Side-chain changes in a minibinder for an Fe-S metabolism associated domain

The target is a bacterial Fe-S metabolism associated domain-containing protein.

Target sequence: MKINTTLNEIEELFSIFDDPKDKLAQLMDIAKESESMTDLERTDDAKVSGCTSQAWVICEKRDKNYFFKCDSDALIVKGLLALLCKIYSGHESKEIQAVNHADILKTVGLSGLISIQRTNGFASAVTKIHEMST

Starting binder sequence: MSRREKAKKFLKKVERLARRPRTTLGELILRALIREIIKSLRKAIREGDRDAIRILKRALREAIYMRVRFYGN

Folding the sequences together gives this model.
Amino acid sequence: MKINTTLNEIEELFSIFDDPKDKLAQLMDIAKESESMTDLERTDDAKVSGCTSQAWVICEKRDKNYFFKCDSDALIVKGLLALLCKIYSGHESKEIQAVNHADILKTVGLSGLISIQRTNGFASAVTKIHEMST
Amino acid sequence: MSRREKAKKFLKKVERLARRPRTTLGELILRALIREIIKSLRKAIREGDRDAIRILKRALREAIYMRVRFYGN
Repeated sequence: MKINTTLNEIEELFSIFDDPKDKLAQLMDIAKESESMTDLERTDDAKVSGCTSQAWVICEKRDKNYFFKCDSDALIVKGLLALLCKIYSGHESKEIQAVNHADILKTVGLSGLISIQRTNGFASAVTKIHEMST
Repeated sequence: MSRREKAKKFLKKVERLARRPRTTLGELILRALIREIIKSLRKAIREGDRDAIRILKRALREAIYMRVRFYGN
């Protein structure tokens, strides 16, 4: 429903760039403009396990909708997490559960541009988001 | 894809964005469009492609107008 609209807009954004380096630069710009977490928000419970970089995701539920905030000490990871938070925030559990990490990477055209380690960390963050929104 | 065809695609993207309600992602799309239009315009000028230059200048004018009107100074 609304989650597909956000995915389409993200796809539209990254489709502007022909050069993969420009897609990565856009991702880094997103990270630089994303709000960082405070020390109070970066708790052990918020940490994404299995990630080589430090990454955090927190969640708030309002009525049936879930809202996410994320951070990372690695710029590209922070940009990827910022996209996840934009995609998943404002939706109900069933809609969130229907969208996996591979769908997102494929949609934005980044699936071949980031390392396997970053892909695995991205998948772990999606798993955490799904667990937090059950 | 020719410089002229790329220019037409940029103009279509700007026009499509102008018809939609303003969103945070729409702001990012607009900023990205302006940057890429400027890059493409510089290349068109260097190559002397007058049709591409005309289309890109129109696309840029529309994009800058949208940015100023919706996002301020």

All structures and binding effects described here are computed predictions, not measurements.

The first design makes the changes R35K/E36N in the starting binder, which serves as the current lead. This variant probably binds the target worse. In the binder's second helix, R35 hydrogen-bonds to target Q26, while E36 rests against target I16 and F17, close to the like charge of target D22. Both replacements are shorter and may fall short of these partners, but the variant has no reliable modelled placement, and neither change can be singled out.

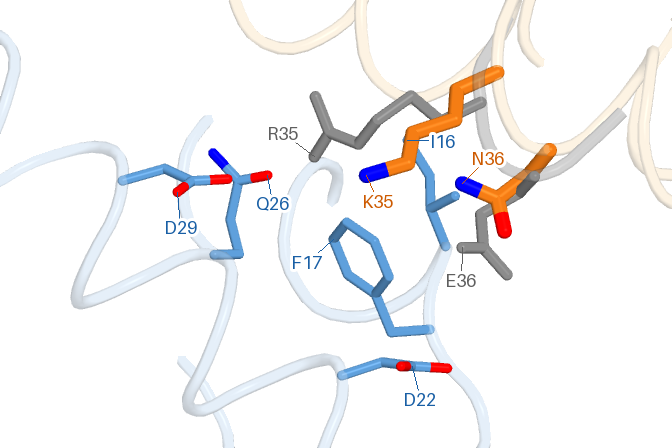
R35K/E36N, with old side chains in gray, new ones in orange, and target I16, F17, D22, Q26 and D29 in blue. In every panel, a dashed line is a polar contact in that particular model; a bond that most other predictions lack is treated as absent in the text.

Per the model, binding after L33I moves neither up nor down relative to the current lead. Leucine and isoleucine at this second-helix position both lie against target I16, so either shape seems adequate. Elsewhere, binder L25 gains contact with target K86, and binder K13 loses its hydrogen bond to target S15. The change is not kept.

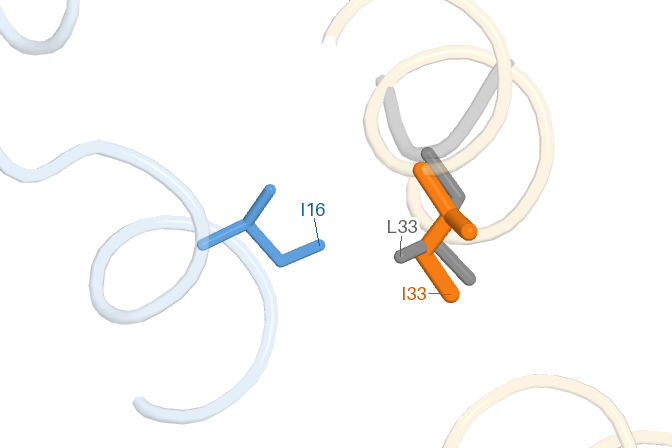
L33I beside target I16.

The F10N/R35E variant is predicted to bind the target much more weakly. Binder F10, in the first helix, only grazes target I16, whereas R35 bonds to target Q26. A glutamate at 35 puts negative charge near target D29, a plausible source of repulsion. However, no dependable complex emerges, and losing the aromatic ring at 10 may also matter.

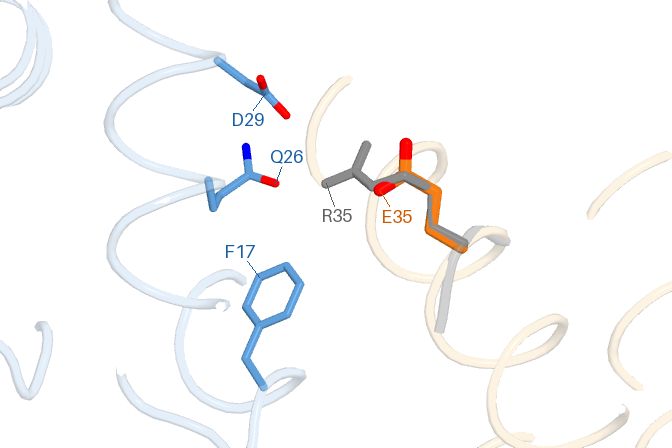
R35E laid onto the earlier design's pose, with target F17, Q26 and D29.

For I29R, the model expects binding to fall sharply. Binder I29 sits in the second helix against target E9, E12 and L13. Two acidic neighbors might seem to invite arginine, but glutamate also has a hydrocarbon stem that a nonpolar residue can cover. The variant cannot be placed with confidence, perhaps because a long, charged side chain does not fit this space.

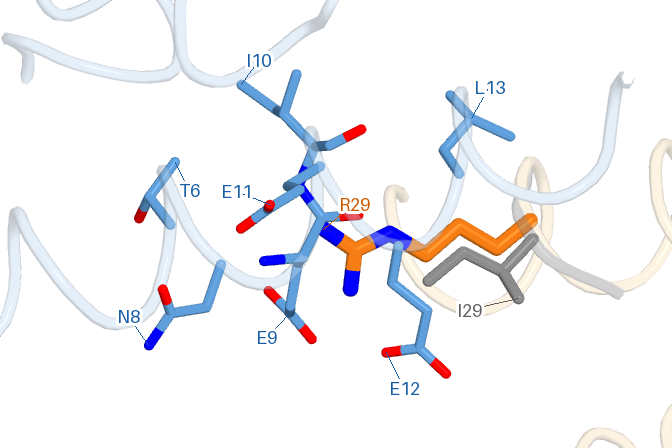
I29R overlaid on the earlier pose, among target residues including E9, E12 and L13.

With E36G, predicted affinity shows no real departure from the current lead. Glycine gives up the glutamate's packing against target I16 and only brushes F17, but it also removes a negative charge near target D22. Binder R35 gains a salt bridge to target D29, while binder K13 loses its bond to target S15. These gains and losses may cancel, and E36 stays.

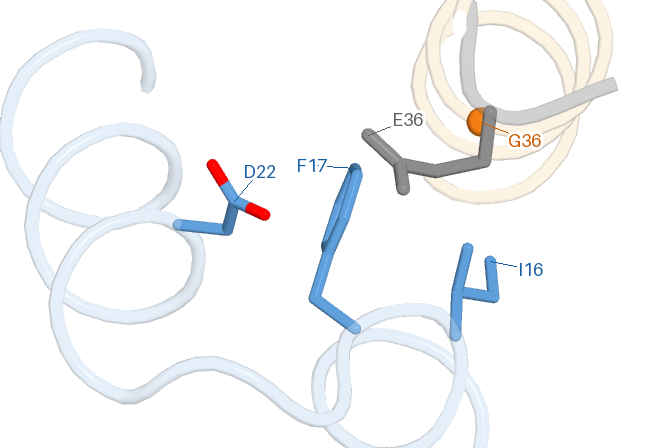
E36G with target I16, F17 and D22.

The E36D variant probably binds the target far worse. Aspartate keeps the charge but is one methylene shorter, and the model finds no convincing bound arrangement. Since glycine is tolerated, lost packing alone is an unlikely cause. More plausibly, the shorter side chain holds its carboxylate awkwardly near target I16, F17 and D22.

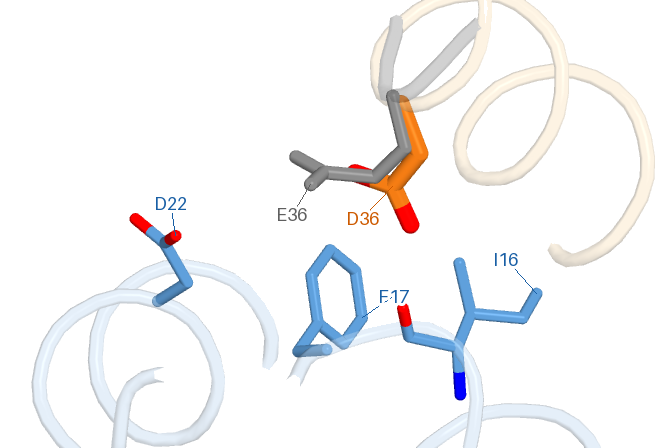
E36D set on the earlier pose, beside target I16, F17 and D22.

After R20I/L28R, modelled binding moves steeply downward from the current lead. Binder R20, in the loop between the helices, forms a salt bridge with target E12, and binder L28, in the second helix, leans on target L13. The pair removes a charge from a polar contact and adds one to a nonpolar contact. Either could be harmful, and there is no trustworthy structure to help separate them.

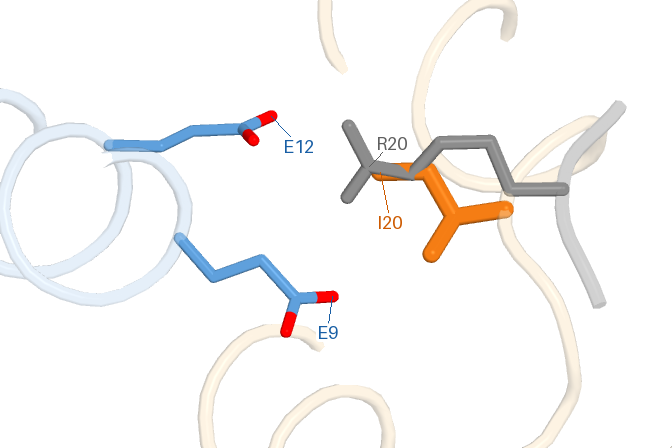
R20I laid onto the earlier pose, near target E9 and E12.

On its own, R20F is predicted to make binding much weaker. Phenylalanine cannot replace the arginine's salt bridge to target E12, and it brings a nonpolar ring to an acidic patch that includes target E9. Its own contacts are uncertain, but this single change suggests that the loop's positive charge matters.

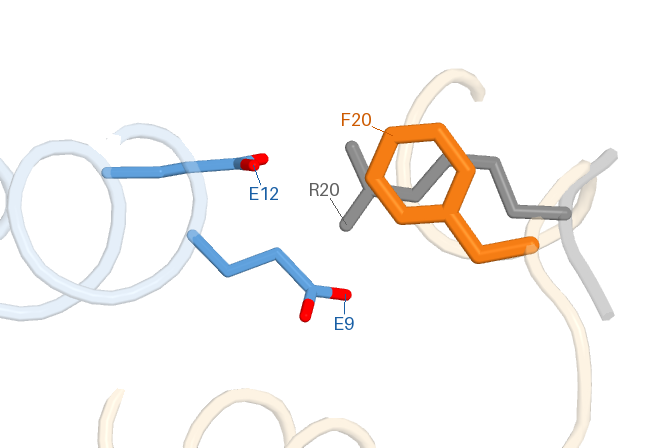
R20F overlaid on the earlier pose, with target E9 and E12.

For A32E/L33I, the model expects a large fall in binding. Binder A32 fits against target F17 and binder L33 against target I16, while the variant yields no reliable pose. Because L33I alone makes little difference, suspicion falls on A32E, which would push a larger, charged group toward a hydrophobic surface.

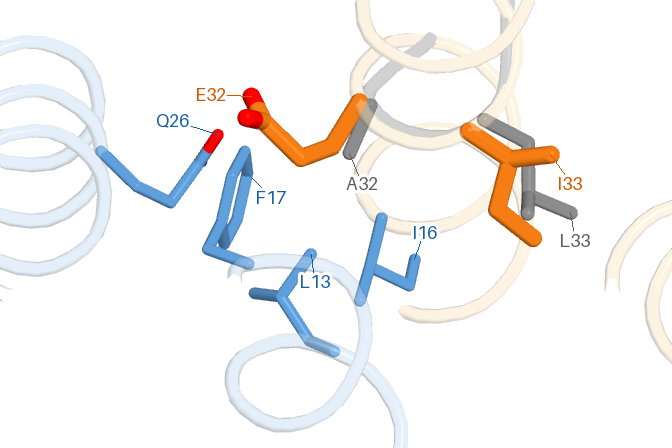
A32E/L33I set on the earlier pose, with target L13, I16, F17 and Q26.

With L28I, predicted affinity improves over the current lead. Isoleucine contacts target L13 just as leucine does, and binder L25 gains contact with target K86. That extra contact also appears with L33I, without benefit, so the contacts do not fully explain the gain. Branching nearer the backbone may simply fit better here. L28I is carried forward in the new lead.

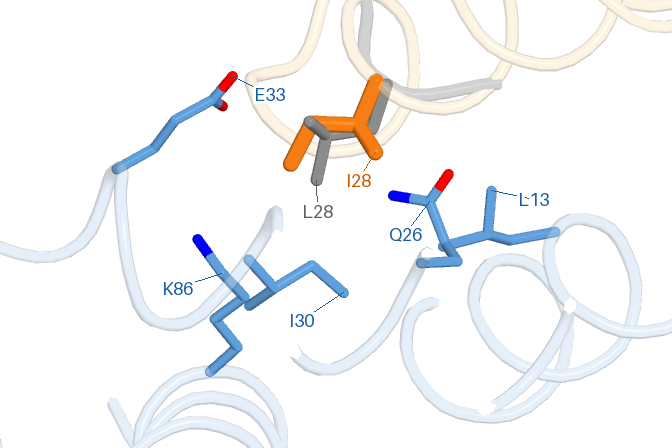
L28I with target L13, Q26, I30, E33 and K86.

The I28H variant probably binds the target worse than this lead. Histidine still touches target L13 and also reaches target I30, while binder A32 adds contact with target I16. Touching more residues is not necessarily an advantage: a polar ring is likely a poorer partner than isoleucine for these aliphatic side chains. I28 stays.

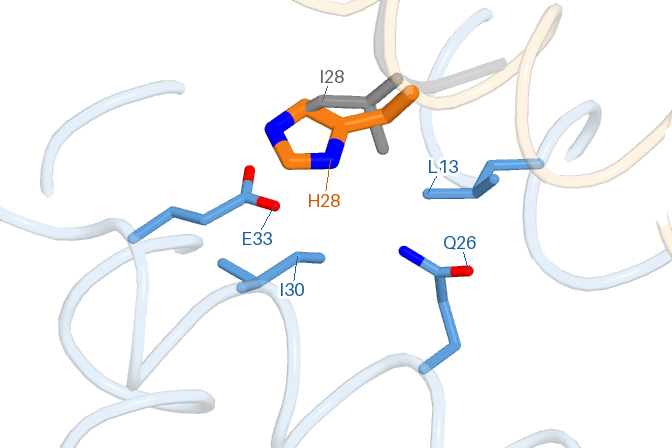
I28H with target L13, Q26, I30 and E33.

Per the model, binding after I29N drops far below that of the current lead. Asparagine is close to isoleucine in size, but its amide is poorly suited to covering target L13 and the stems of E9 and E12. No bound structure can be assigned confidently. Together with I29R, this suggests that binder position 29 needs nonpolar character and that size is not the only issue.

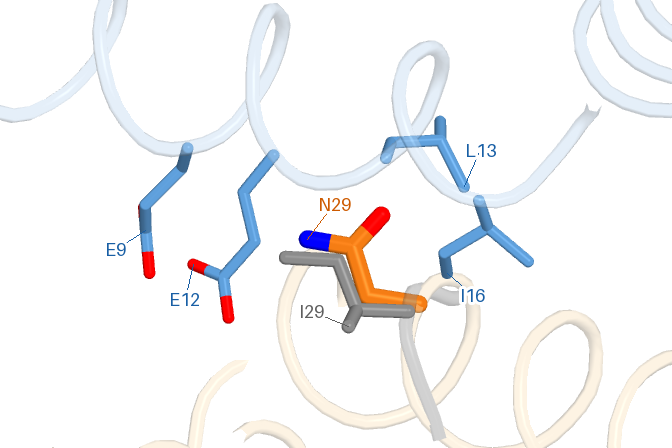
I29N laid onto the earlier pose, among target E9, E12, L13 and I16.

The E36D variant, now built on the lead containing I28, is again predicted to bind much more weakly. As before, the glutamate's contacts with target I16 and F17 give way to an uncertain complex. The repeat shows how a chemically conservative change can be costly in more than one background.

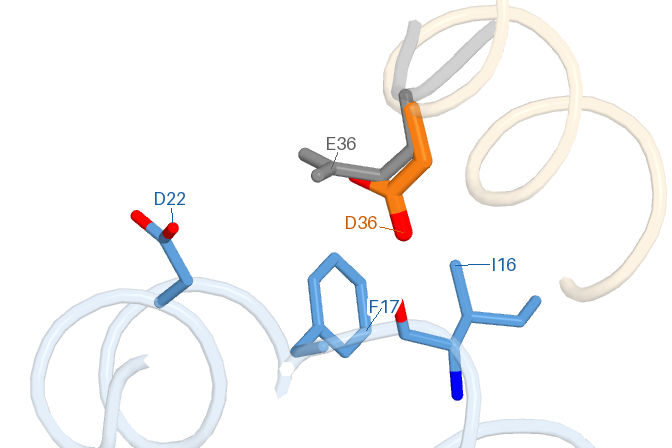
E36D overlaid on the earlier pose, near target I16, F17 and D22.

For F10L/T24E, the model expects binding to rise substantially. Binder T24, at the start of the second helix, scarcely reaches target K86, whereas glutamate forms a salt bridge with it. Leucine at 10 only grazes target I16, as phenylalanine does. Also in the first helix, binder K9 gains a hydrogen bond to the backbone of target S15, and binder K13 settles against target I16. The salt bridge is an attractive explanation, but F10L may help seat the first helix, and neither change is tested alone. Both enter the current lead.

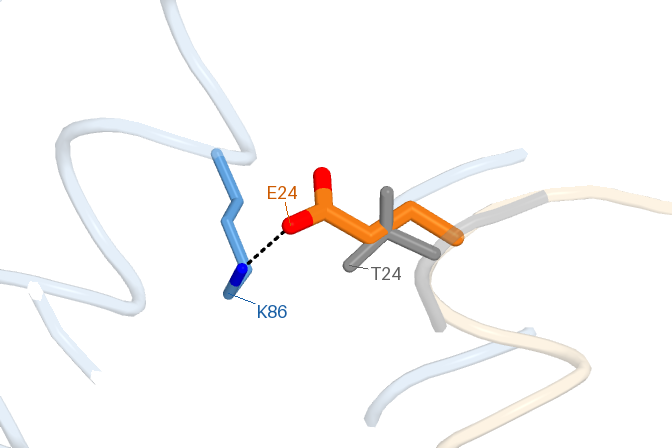
T24E beside target K86.

With K13M, computed affinity improves on the current lead. The lysine hydrogen-bonds to target S15 and touches target I16. Methionine gives up that bond and lies across both target E12 and I16, while binder L25 gains contact with target T6. A flexible nonpolar chain may be worth more here than a hydrogen bond that competes with water. K13M is carried forward.

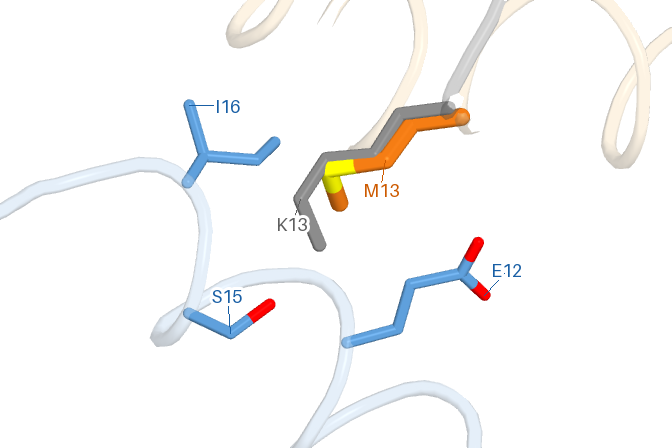
K13M with target E12, S15 and I16.

The K9T variant probably binds the target far worse. Lysine reaches from the first helix to the backbone of target S15, whereas the short threonine makes no lasting contact with the target. Binder L25 also loses target T6, and binder E36 comes near the like charge of target D18. The lysine's reach and charge may help hold the whole binder in position, and K9 is retained.

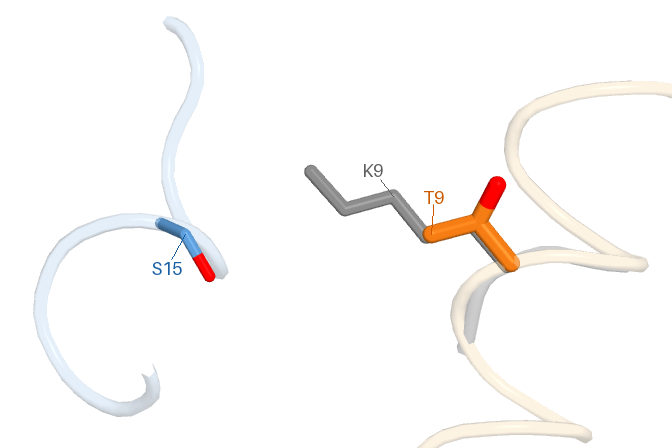
K9T beside target S15.

After A32L, predicted binding moves sharply downward from the current lead. Alanine nestles against target F17, but leucine contacts target L13 and I30 instead, and the binder shifts. Binder K9 trades its backbone bond for another hydrogen bond to target S15, binder M13 meets target L13, and binder R20 rests on target E9. The salt bridges from binder K6 to target D18 and from binder R20 to target E12 are lost. The larger side chain apparently fits only by displacing good contacts elsewhere.

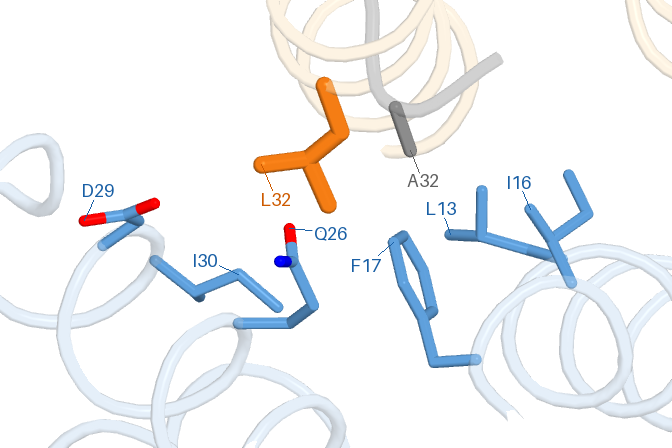
A32L among target residues including L13, F17 and I30.

The M13Q variant is expected to bind the target more weakly. Glutamine restores the hydrogen bond to target S15 but loses methionine's packing against target E12 and I16. Binder L25 also leaves target T6, and binder E36 approaches target D18. Since glutamine and methionine are similar in length, this supports a preference for nonpolar surface at binder position 13.

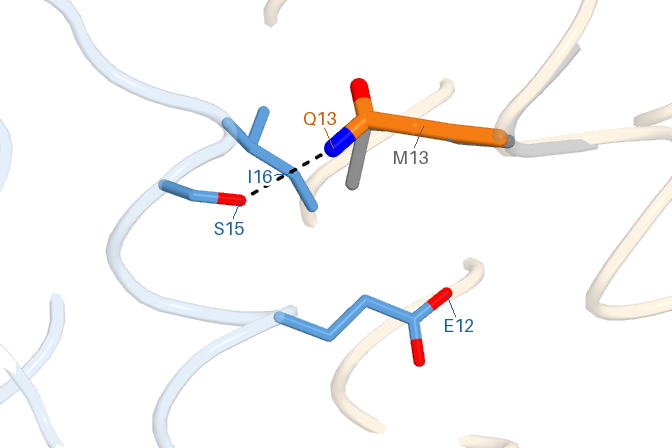
M13Q with target E12, S15 and I16.

For R31L/K39E, the model expects binding to fall. Along the second helix, binder R31 pairs with target E33 and binder K39 with target D22. Neither replacement keeps a stable contact with the target. Losing these salt bridges is the likely cause, though the share of each is unknown, and the changes are not kept.

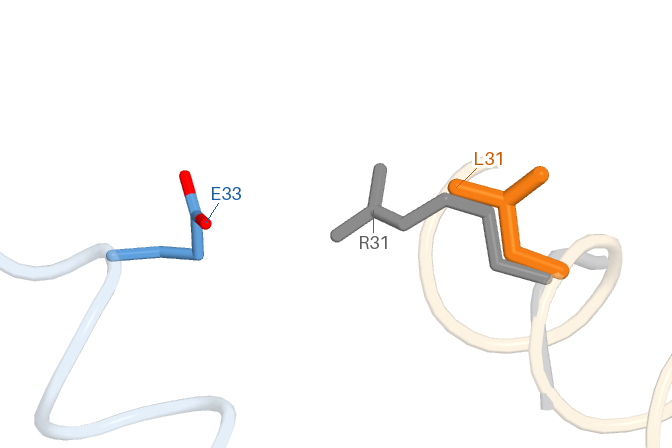
R31L beside target E33.

The best design overall carries F10L/K13M/T24E/L28I. It is predicted to bind far better than the starting binder, and its interface is modelled with confidence.

Its sequence is: MSRREKAKKLLKMVERLARRPRTELGEIILRALIREIIKSLRKAIREGDRDAIRILKRALREAIYMRVRFYGN

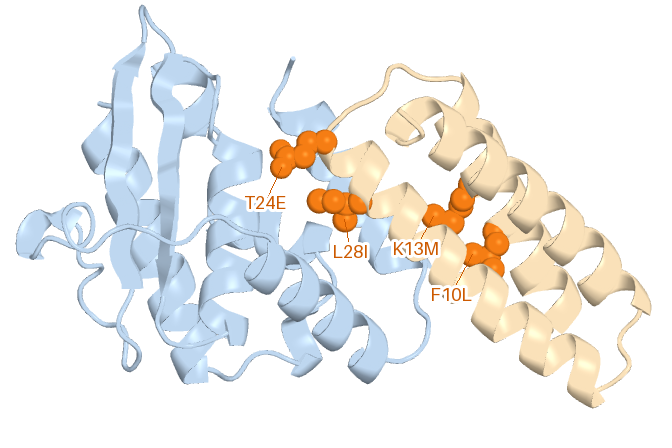
The whole final complex, with the target in pale blue, the binder in pale orange, and side chains that differ from the start as orange spheres.

Against this target, the predictions favor a closely fitted nonpolar center over target L13, I16 and F17. On the binder, that means methionine at 13, isoleucine at 28 and 29, a small alanine at 32, and leucine or isoleucine at 33. Binder L25 extends this surface toward target T6, E9, I10 and K86.

Around that center, the predictions favor long, positive side chains facing a mostly acidic rim. Binder K6, R20, R31, R35 and K39 pair with target D18, E12, E33, D29 and D22, respectively, and binder K9 reaches the backbone of target S15. Of these, K9 and R20 have the most direct support from single changes. Binder T23 adds a hydrogen bond to target E9. Where the target offers the positive K86, the best design answers with E24, a change assessed only together with L10.

The predictions argue against polar or charged residues at binder positions 28 and 29, extra bulk at 32, a short side chain at 9, and removing or reversing the rim's positive charges. At binder position 36 they accept glutamate or glycine but strongly disfavor aspartate.